Changes to a nanobody against ribosomal protein eS17

Our target is small ribosomal subunit protein eS17 from Methanopyrus kandleri.

Target sequence: MGKVRPTFVKRPAREIVEKYEEYLTTDFEHNKKVVEIVARPKTKKLRNMIAGYVTHLMRLKERQREEGTE

Starting nanobody, numbered sequentially along the chain: QLQLQESGPGLVKPSETLSLTCTVSGGSVGGVLAREGWIRQPPGKGLEWIGHIVYPRRPKYNPSLENRVTISVDTSKNQFSLKLSSVTAADTAVYYCAREELDVVTDRYFDYRGQGTLVTVSS

Predicted structure:
């Protein structure tokens, strides 16, 4: 009840970003394909939840790069 | 099924730009877990990595070449390309386009390579 994004979504998403950042983008549809292959989630719902958080993390990383470049 | 084919001039004059294109068939350029790039083999020498791209991310280049090399992708033509500026005789080599796809089950890459094209730098 206390989680907007549960641990079973956040932890795999962080691991995927850590291991596969080279193949990830800020586009949800692209990241969804990566998550399907590397994590093989049991359901499409779980895949989409993980891919959503992966995309969020990648967008955060891109914002940090832009701030560092300024 | 997926095939790569190099195209471009076989003869380039010194100081000019070497320009090659790789056409992907049986699949799409910029595959999900794929690196697409270029390697070369000068006569009598081993293979030298030039660079690669995981589209649409930025390319990564061999540090010894990075000031002269550009790799790009054209998704509308299903192609990726190499430009190498300010060439000299040392750039004479067989150039190969290549694609590596990560197989997460085996932790190994599926490797695709074109047949190669000889580019000679000569006056």
């Amino acid at each position: 009840m206390g989680k907007v994004r549960p641990t079973f979504v956040k932890r795999p998403a962080r691991e995927i970003v850590e291991k596969y950042e080279e193949y990830l983008t800020t586009d949800f549809e692209h990241n969804k394909k990566v998550v399907e292959i590397v994590a093989r989630p049991k359901t499409k719902k779980l895949r989409n939840m993980i891919a959503g958080y992966v995309t969020h993390l990648m967008r955060l990383k891109e914002r940090q790069r832009e701030e560092g470049t300024e | 099924q997926l095939q790569l084919q190099e195209s471009g001039p076989g003869l380039v004059k010194p100081s000019e730009t070497l320009s090659l294109t790789c056409t992907v068939s049986g699949g799409s350029v910029g595959g999900v877990l794929a690196r697409e790039g270029w390697i070369r083999q000068p006569p009598g020498k081993g293979l030298e990595w030039i660079g690669h791209i995981v589209y649409p991310r930025r390319p990564k280049y061999n540090p010894s070449l990075e000031n002269r090399v550009t790799i790009s992708v054209d998704t509308s033509k299903n192609q990726f390309s190499l430009k190498l500026s300010s060439v000299t005789a040392a750039d004479t080599a067989v150039y190969y386009c290549a694609r590596e796809e990560l197989d997460v089950v085996t932790d190994r890459y599926f490797d695709y390579r074109g047949q190669g094209t000889l580019v000679t730098v000569s006056s």

Every structure and every shift in binding described here is a computational prediction, and none has been checked by measurement.

Step 1. What happens to predicted binding with R57I is that it stays about the same. In the binder's CDR2 loop, R57 hydrogen bonds to the backbone of target E21, E22 and L24. The isoleucine side chain cannot make those bonds and instead lies against target Y23, L24 and T25. The new packing may offset the lost polar contacts. We keep the starting design as the current lead.

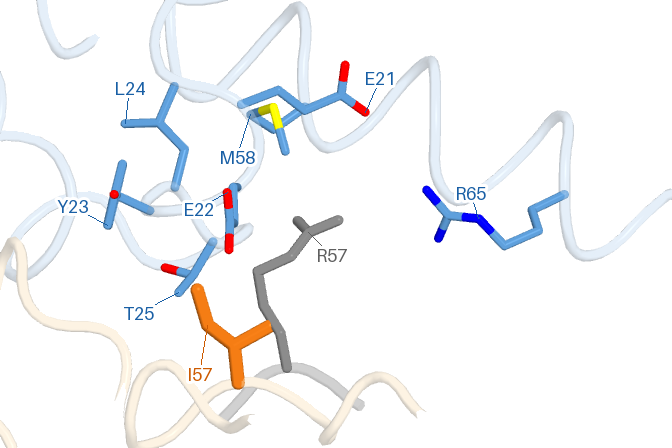
R57I beside target E21 through T25, with the old side chain gray, the new one orange and target residues blue. Here and below, any dashes link polar atoms that lie close in one sampled model; the text counts only contacts that most of the models share.

Step 2. It is A34S/V54T/R57G that we consider next, and predicted binding holds. Binder position 34 only grazes target Y23, before and after. T54 keeps valine's packing on target E22 and Y23 and adds a hydrogen bond to E22, while G57 gives up the arginine's contacts. So R57 seems dispensable, at least in this combination. The current lead stays.

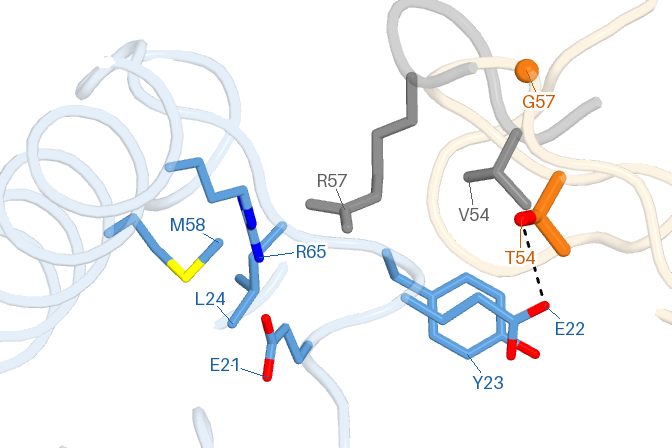
V54T and R57G near target E21, E22, Y23 and L24.

Step 3. Here we examine A34S/V54I/R57E, and modelled binding is diminished. The binder no longer has a reliable placement, so we cannot read off new contacts. One possibility is that glutamate at 57 is repelled by target E22, which the arginine lies against, but any of the three changes could contribute. We keep none.

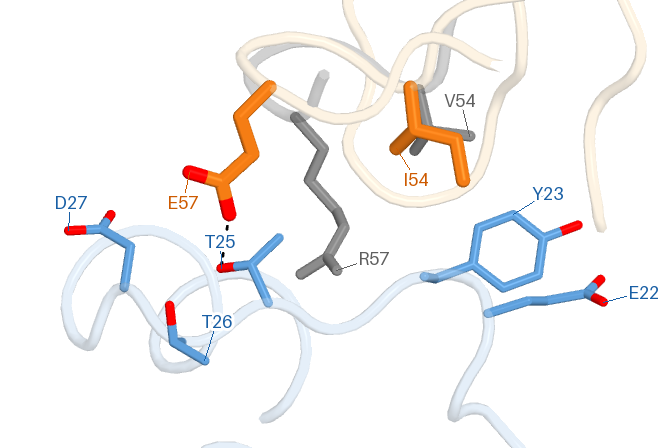
R57E and V54I, with the old binder laid onto the new pose, near target E22, Y23, T25, T26 and D27.

Step 4. Taken on its own, A34F appears neutral for predicted binding. Although much larger than alanine, phenylalanine still only brushes target Y23, which suggests that this CDR1 position is poorly placed to add packing. Elsewhere, binder R58 gains a salt bridge to target E62 but also approaches the positive charge of target R65. The change is set aside.

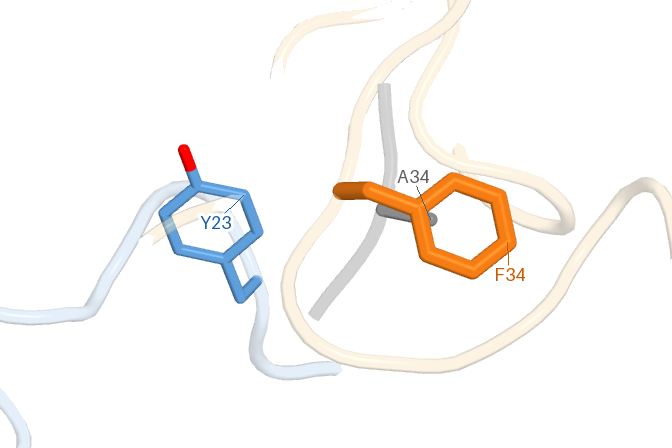
A34F beside target Y23.

Step 5. What happens to computed binding with V105D is that it goes up. V105, in the binder's CDR3, has no lasting contact with the target, whereas aspartate forms a salt bridge with R40 in a target loop. Since this is a single change, that charge pair is the likely source of the gain. The V105D design becomes the current lead.

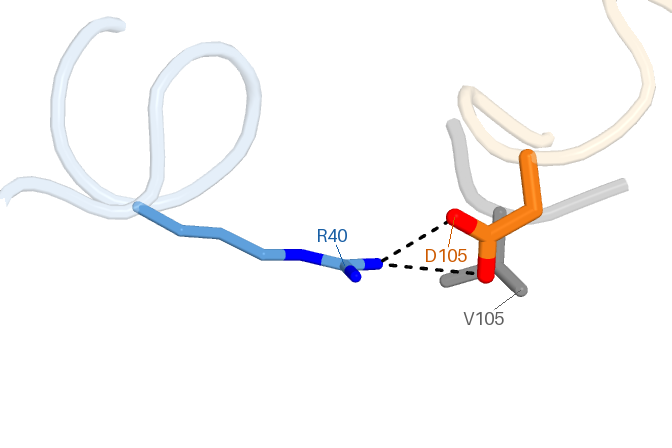
V105D beside target R40.

Step 6. It is P56Q/R57Y/Y109L whose consequences we look at now: predicted binding worsens. Q56 loses proline's packing against target T25 and H30. Y57 trades the arginine's bonds to the target backbone for contacts with target T25 and T26, and L109 lacks the hydroxyl that bonded to target Y23. The losses apparently outweigh the gains, though we cannot separate them. The current lead stands.

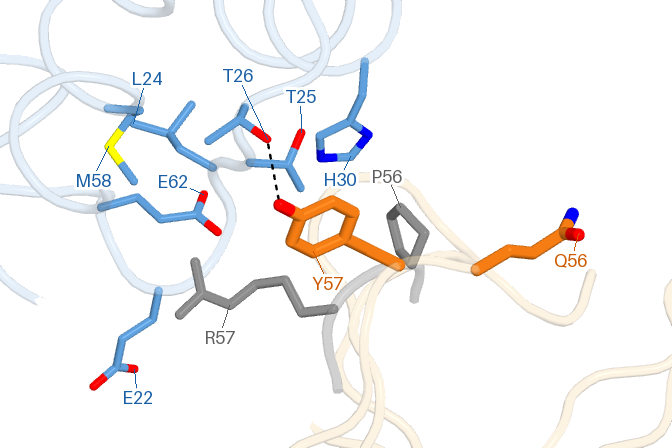
R57Y and P56Q near target E22, L24, T25, T26 and H30.

Step 7. Here A34S is examined alone, and predicted binding is essentially unaffected. Serine, like alanine, has only marginal contact with target Y23, and its hydroxyl finds no partner on the target. This fits the result with phenylalanine, and we retain alanine.

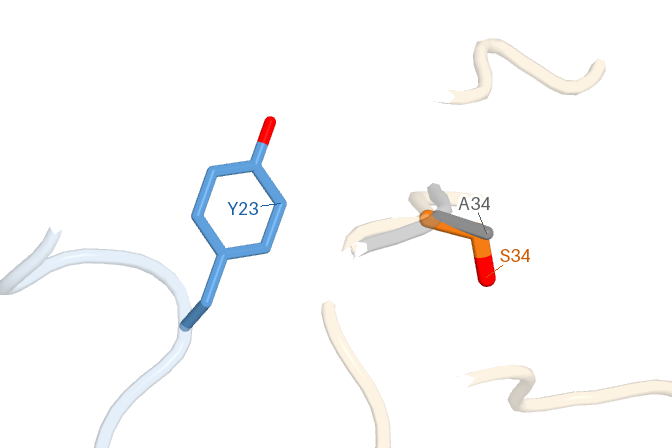
A34S beside target Y23.

Step 8. Taken together, A34Y/V54K/V104E appears to strongly disfavor binding in the prediction. In the current lead, V54 rests on target E22 and Y23, and V104 on target I37. Long, charged side chains may fit poorly where these compact valines pack. That remains a guess, because the new complex is too uncertain to interpret. The set is dropped.

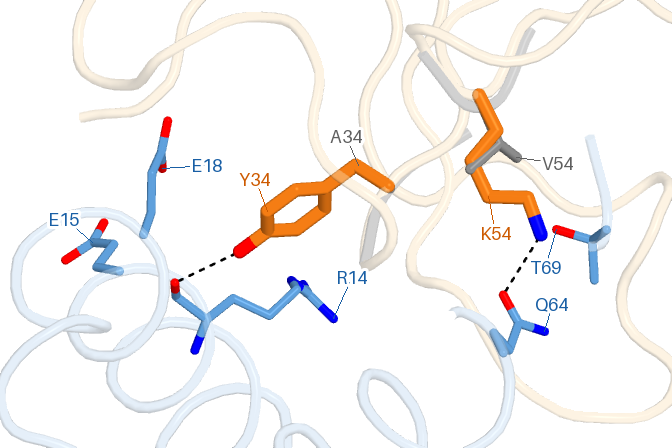
V54K and A34Y, with the old binder laid onto the new pose, shown with target R14, E15, E18, Q64 and T69.

Step 9. What happens to predicted binding with V32L/Y55A/V104P is that it rises. In CDR1, L32 keeps contact with K33 and I37 on a target helix, though no longer with V34. Binder position 55 only skims target H30 in either form. P104 packs against target V38 where valine met I37, and binder L102 gains contact with target Y23. A better hydrophobic fit is plausible, but this step cannot credit any one change. All three join V105D in the current lead.

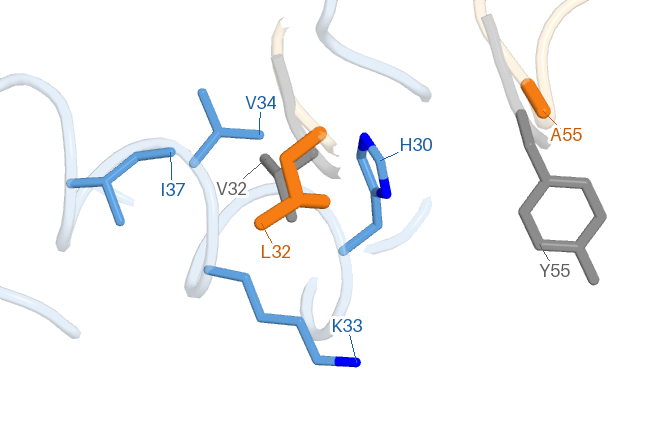
V32L and Y55A near target H30, K33, V34 and I37.

Step 10. It is V54T by itself that we turn to, and modelled binding worsens. Threonine preserves the packing on target E22 and Y23 and adds a hydrogen bond to the E22 backbone. Nearby, binder R35 and H52 gain contacts, but binder L32 loses target K33 and binder L102 loses target Y23. An added hydrogen bond, it seems, need not pay for packing lost elsewhere. The current lead is unchanged.

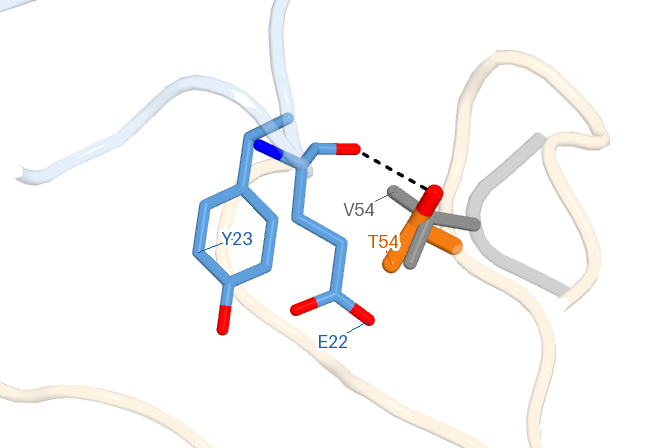
V54T beside target E22 and Y23.

Step 11. Here we examine P56A, which leaves computed binding about where it was. Alanine gives up proline's contact with target T25, while the neighboring binder R57 picks up a hydrogen bond and packing with target H30. The loop may simply be exchanging one contact for another. We stay with the current lead.

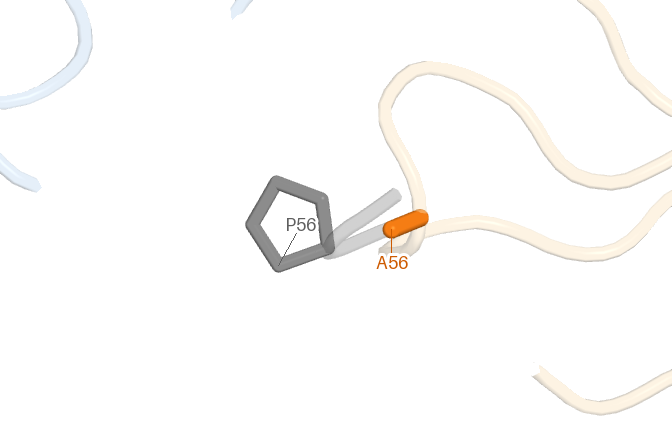
P56A, with the old binder laid onto the new pose and no target residue near enough to draw.

Step 12. Taken as a set, A34S/V54T/E101D appears neutral for predicted binding. S34 remains at the fringe of target Y23, and binder position 101 engages the target with neither acid. T54 again bonds to the backbone of target E22. Unlike in step 10, binder L32 keeps its contact with target K33, which may be why this set costs less. It is not carried forward.

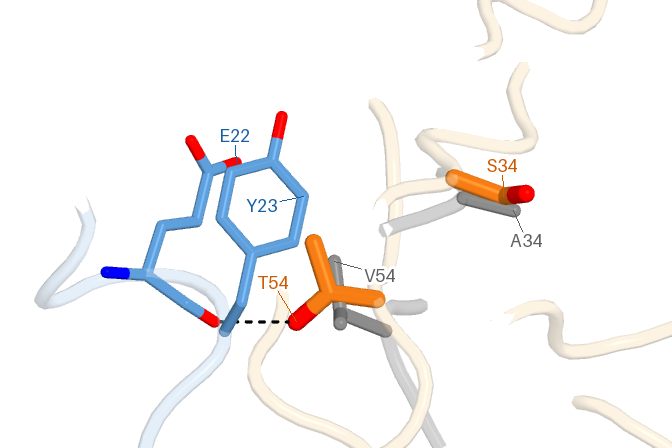
V54T and A34S beside target E22 and Y23.

Step 13. What happens to modelled binding with R35H is that it falls sharply. R35, in CDR1, forms a salt bridge with target E22. Histidine, shorter and mostly uncharged, still hydrogen bonds to E22 and touches target Y23, but the salt bridge is gone. Binder H52 and V54 also lose contacts with E22, so arginine probably supports a whole cluster around this glutamate. We keep R35.

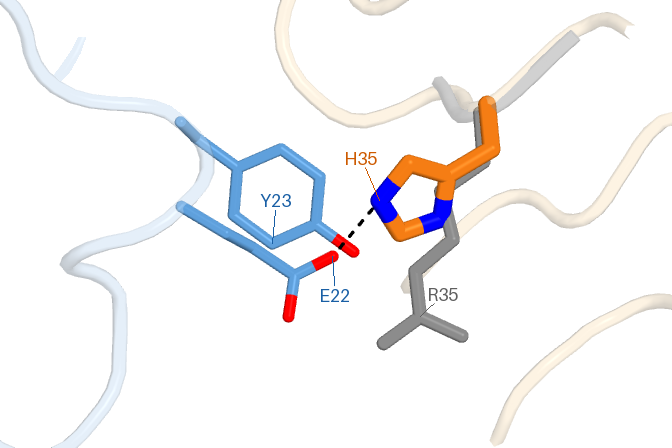
R35H beside target E22 and Y23.

Step 14. It is the reversal L32V that concerns us here: predicted binding worsens. Valine touches target V34 as well as K33 and I37, yet binder L33 loses target I37, and binder H52 loses its hydrogen bond to target E22. The longer leucine may seat the surrounding residues better. This isolates one part of step 9 and suggests that L32 contributes in its own right, so it stays.

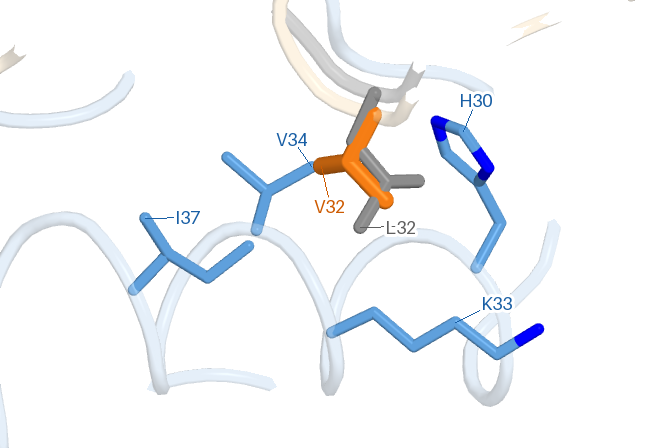
L32V near target H30, K33, V34 and I37.

Step 15. Here L33F/R35Y/Y109L is examined, and expected binding is greatly diminished. F33 keeps leucine's contacts with target Y23, I37 and V38 and adds V34. However, Y35 cannot form the salt bridge to target E22, and L109 drops the hydrogen bond to target Y23. Given step 13, losing R35 is a likely cause, though the other changes may add to it. We discard the set.

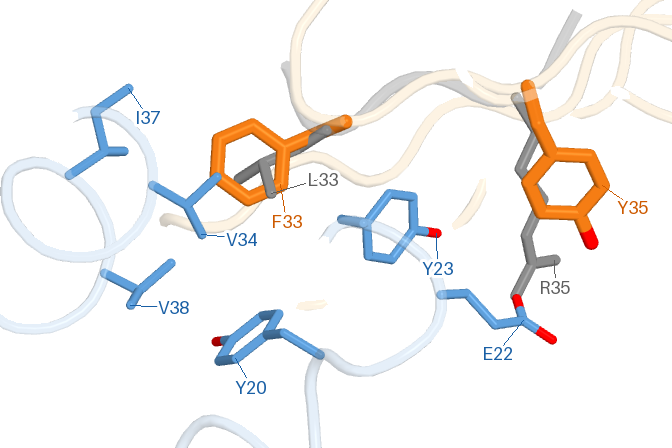
L33F and R35Y among target Y20, E22, Y23, V34, I37 and V38.

Step 16. Taken together, L32V/P56A/R57G appears to disfavor binding in the model. V32 does not reach target I37, A56 touches target Y23 in place of T25, and G57 loses the arginine's bonds to the target backbone. Binder L33 also comes away from target I37 and V38. A looser hold on that hydrophobic patch would agree with step 14. The current lead remains.

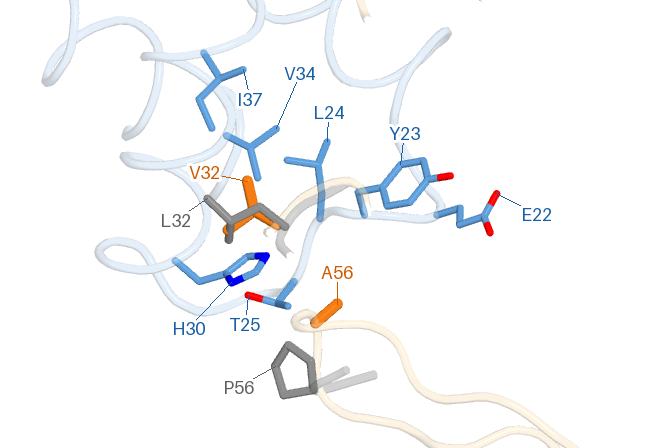
L32V and P56A near target Y23, T25, H30, V34 and I37.

Step 17. What happens to predicted binding with V54T/P56A/R108E is that it goes up slightly. T54 adds its bond to the backbone of target E22, and A56 meets target Y23 where proline met T25. Binder R58 now lies against E22 and pairs with target E62, though close to the like charge of target R65. Binder position 108 has no stable contact either way, so the contacts do not explain its role. Neither V54T nor P56A helped alone, leaving the combination or R108E as possible causes. All three enter the current lead.

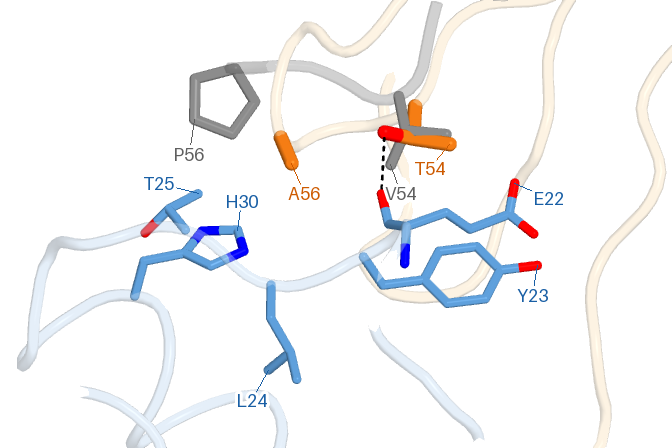
P56A and V54T near target E22, Y23, L24, T25 and H30.

Step 18. It is A34W/R35K/D107W that we now consider, and computed binding worsens markedly. W34 still hardly meets target Y23, and K35 preserves a salt bridge to target E22. W107 replaces aspartate's salt bridge to target K19 with packing on K19 and Y20. Meanwhile, binder L32 and L33 both lose target I37. A positive charge at 35 is apparently not enough to rescue this set, and the lost charge pair and packing may both matter. We keep the current lead.

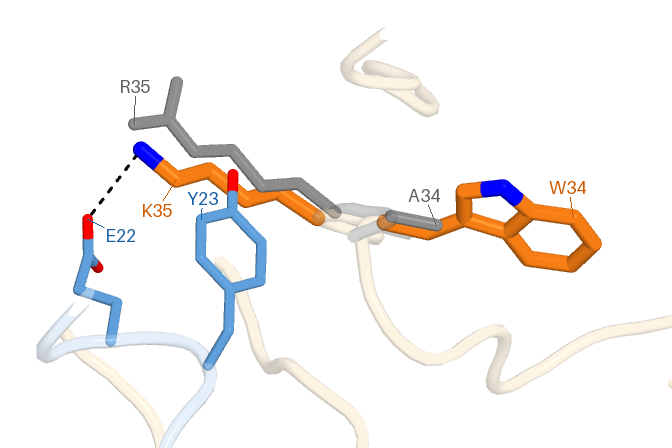
R35K and A34W beside target E22 and Y23.

Step 19. Here we examine L32T/L33I/R58F, and predicted binding is severely diminished. The two leucines cover target Y23, K33, I37 and V38 between them, while R58 bonds to target E62 and the backbone of L24. Threonine and isoleucine branch closer to the backbone and may fit poorly, and phenylalanine cannot replace arginine's polar contacts. With no dependable structure for the variant, these are only inferences. None of the changes is kept.

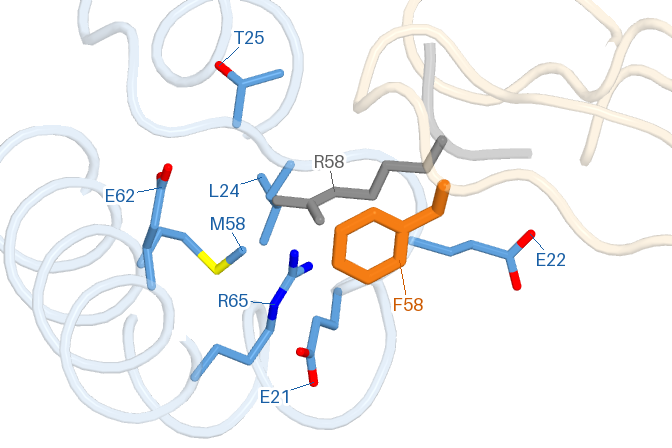
R58F near target E22, L24, E62 and R65.

The best design overall is the one from step 17, which carries V32L/V54T/Y55A/P56A/V104P/V105D/R108E. It is predicted to bind far better than the start, with moderate confidence in the modelled interface.

Final sequence: QLQLQESGPGLVKPSETLSLTCTVSGGSVGGLLAREGWIRQPPGKGLEWIGHITAARRPKYNPSLENRVTISVDTSKNQFSLKLSSVTAADTAVYYCAREELDPDTDEYFDYRGQGTLVTVSS

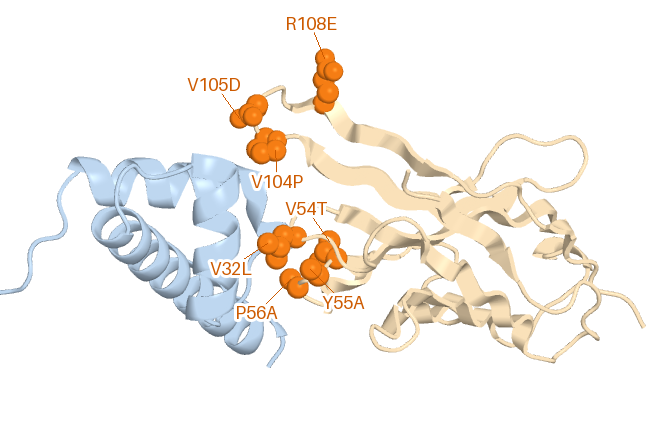
The whole final complex, with the target pale blue, the binder pale orange and side chains that differ from the start as orange spheres.

So what does this target want from a binder? The predictions favor nonpolar side chains over target Y20, Y23, I37 and V38. Binder L32, L33, L102 and P104 supply them, and the clearest evidence is the preference for leucine over valine at 32. They also favor arginine at binder position 35, paired with target E22 and accompanied by hydrogen bonds from binder H52 and T54, although threonine at 54 is unfavorable when introduced alone.

Around that center, the predictions favor complementary charges: binder D105 with target R40, binder D107 with target K19, and binder R58 with target E62. Of these, only D105 is tested in isolation. Binder positions 34, 56 and 57 tolerate the single changes tried, but gain nothing from them.

The predictions argue against replacing R35, shortening L32, or pulling the CDR1 leucines off target I37. More tentatively, since the evidence comes from combined changes, they argue against putting charges at binder positions 54 and 104, or trading the salt bridges at 58 and 107 for aromatic bulk.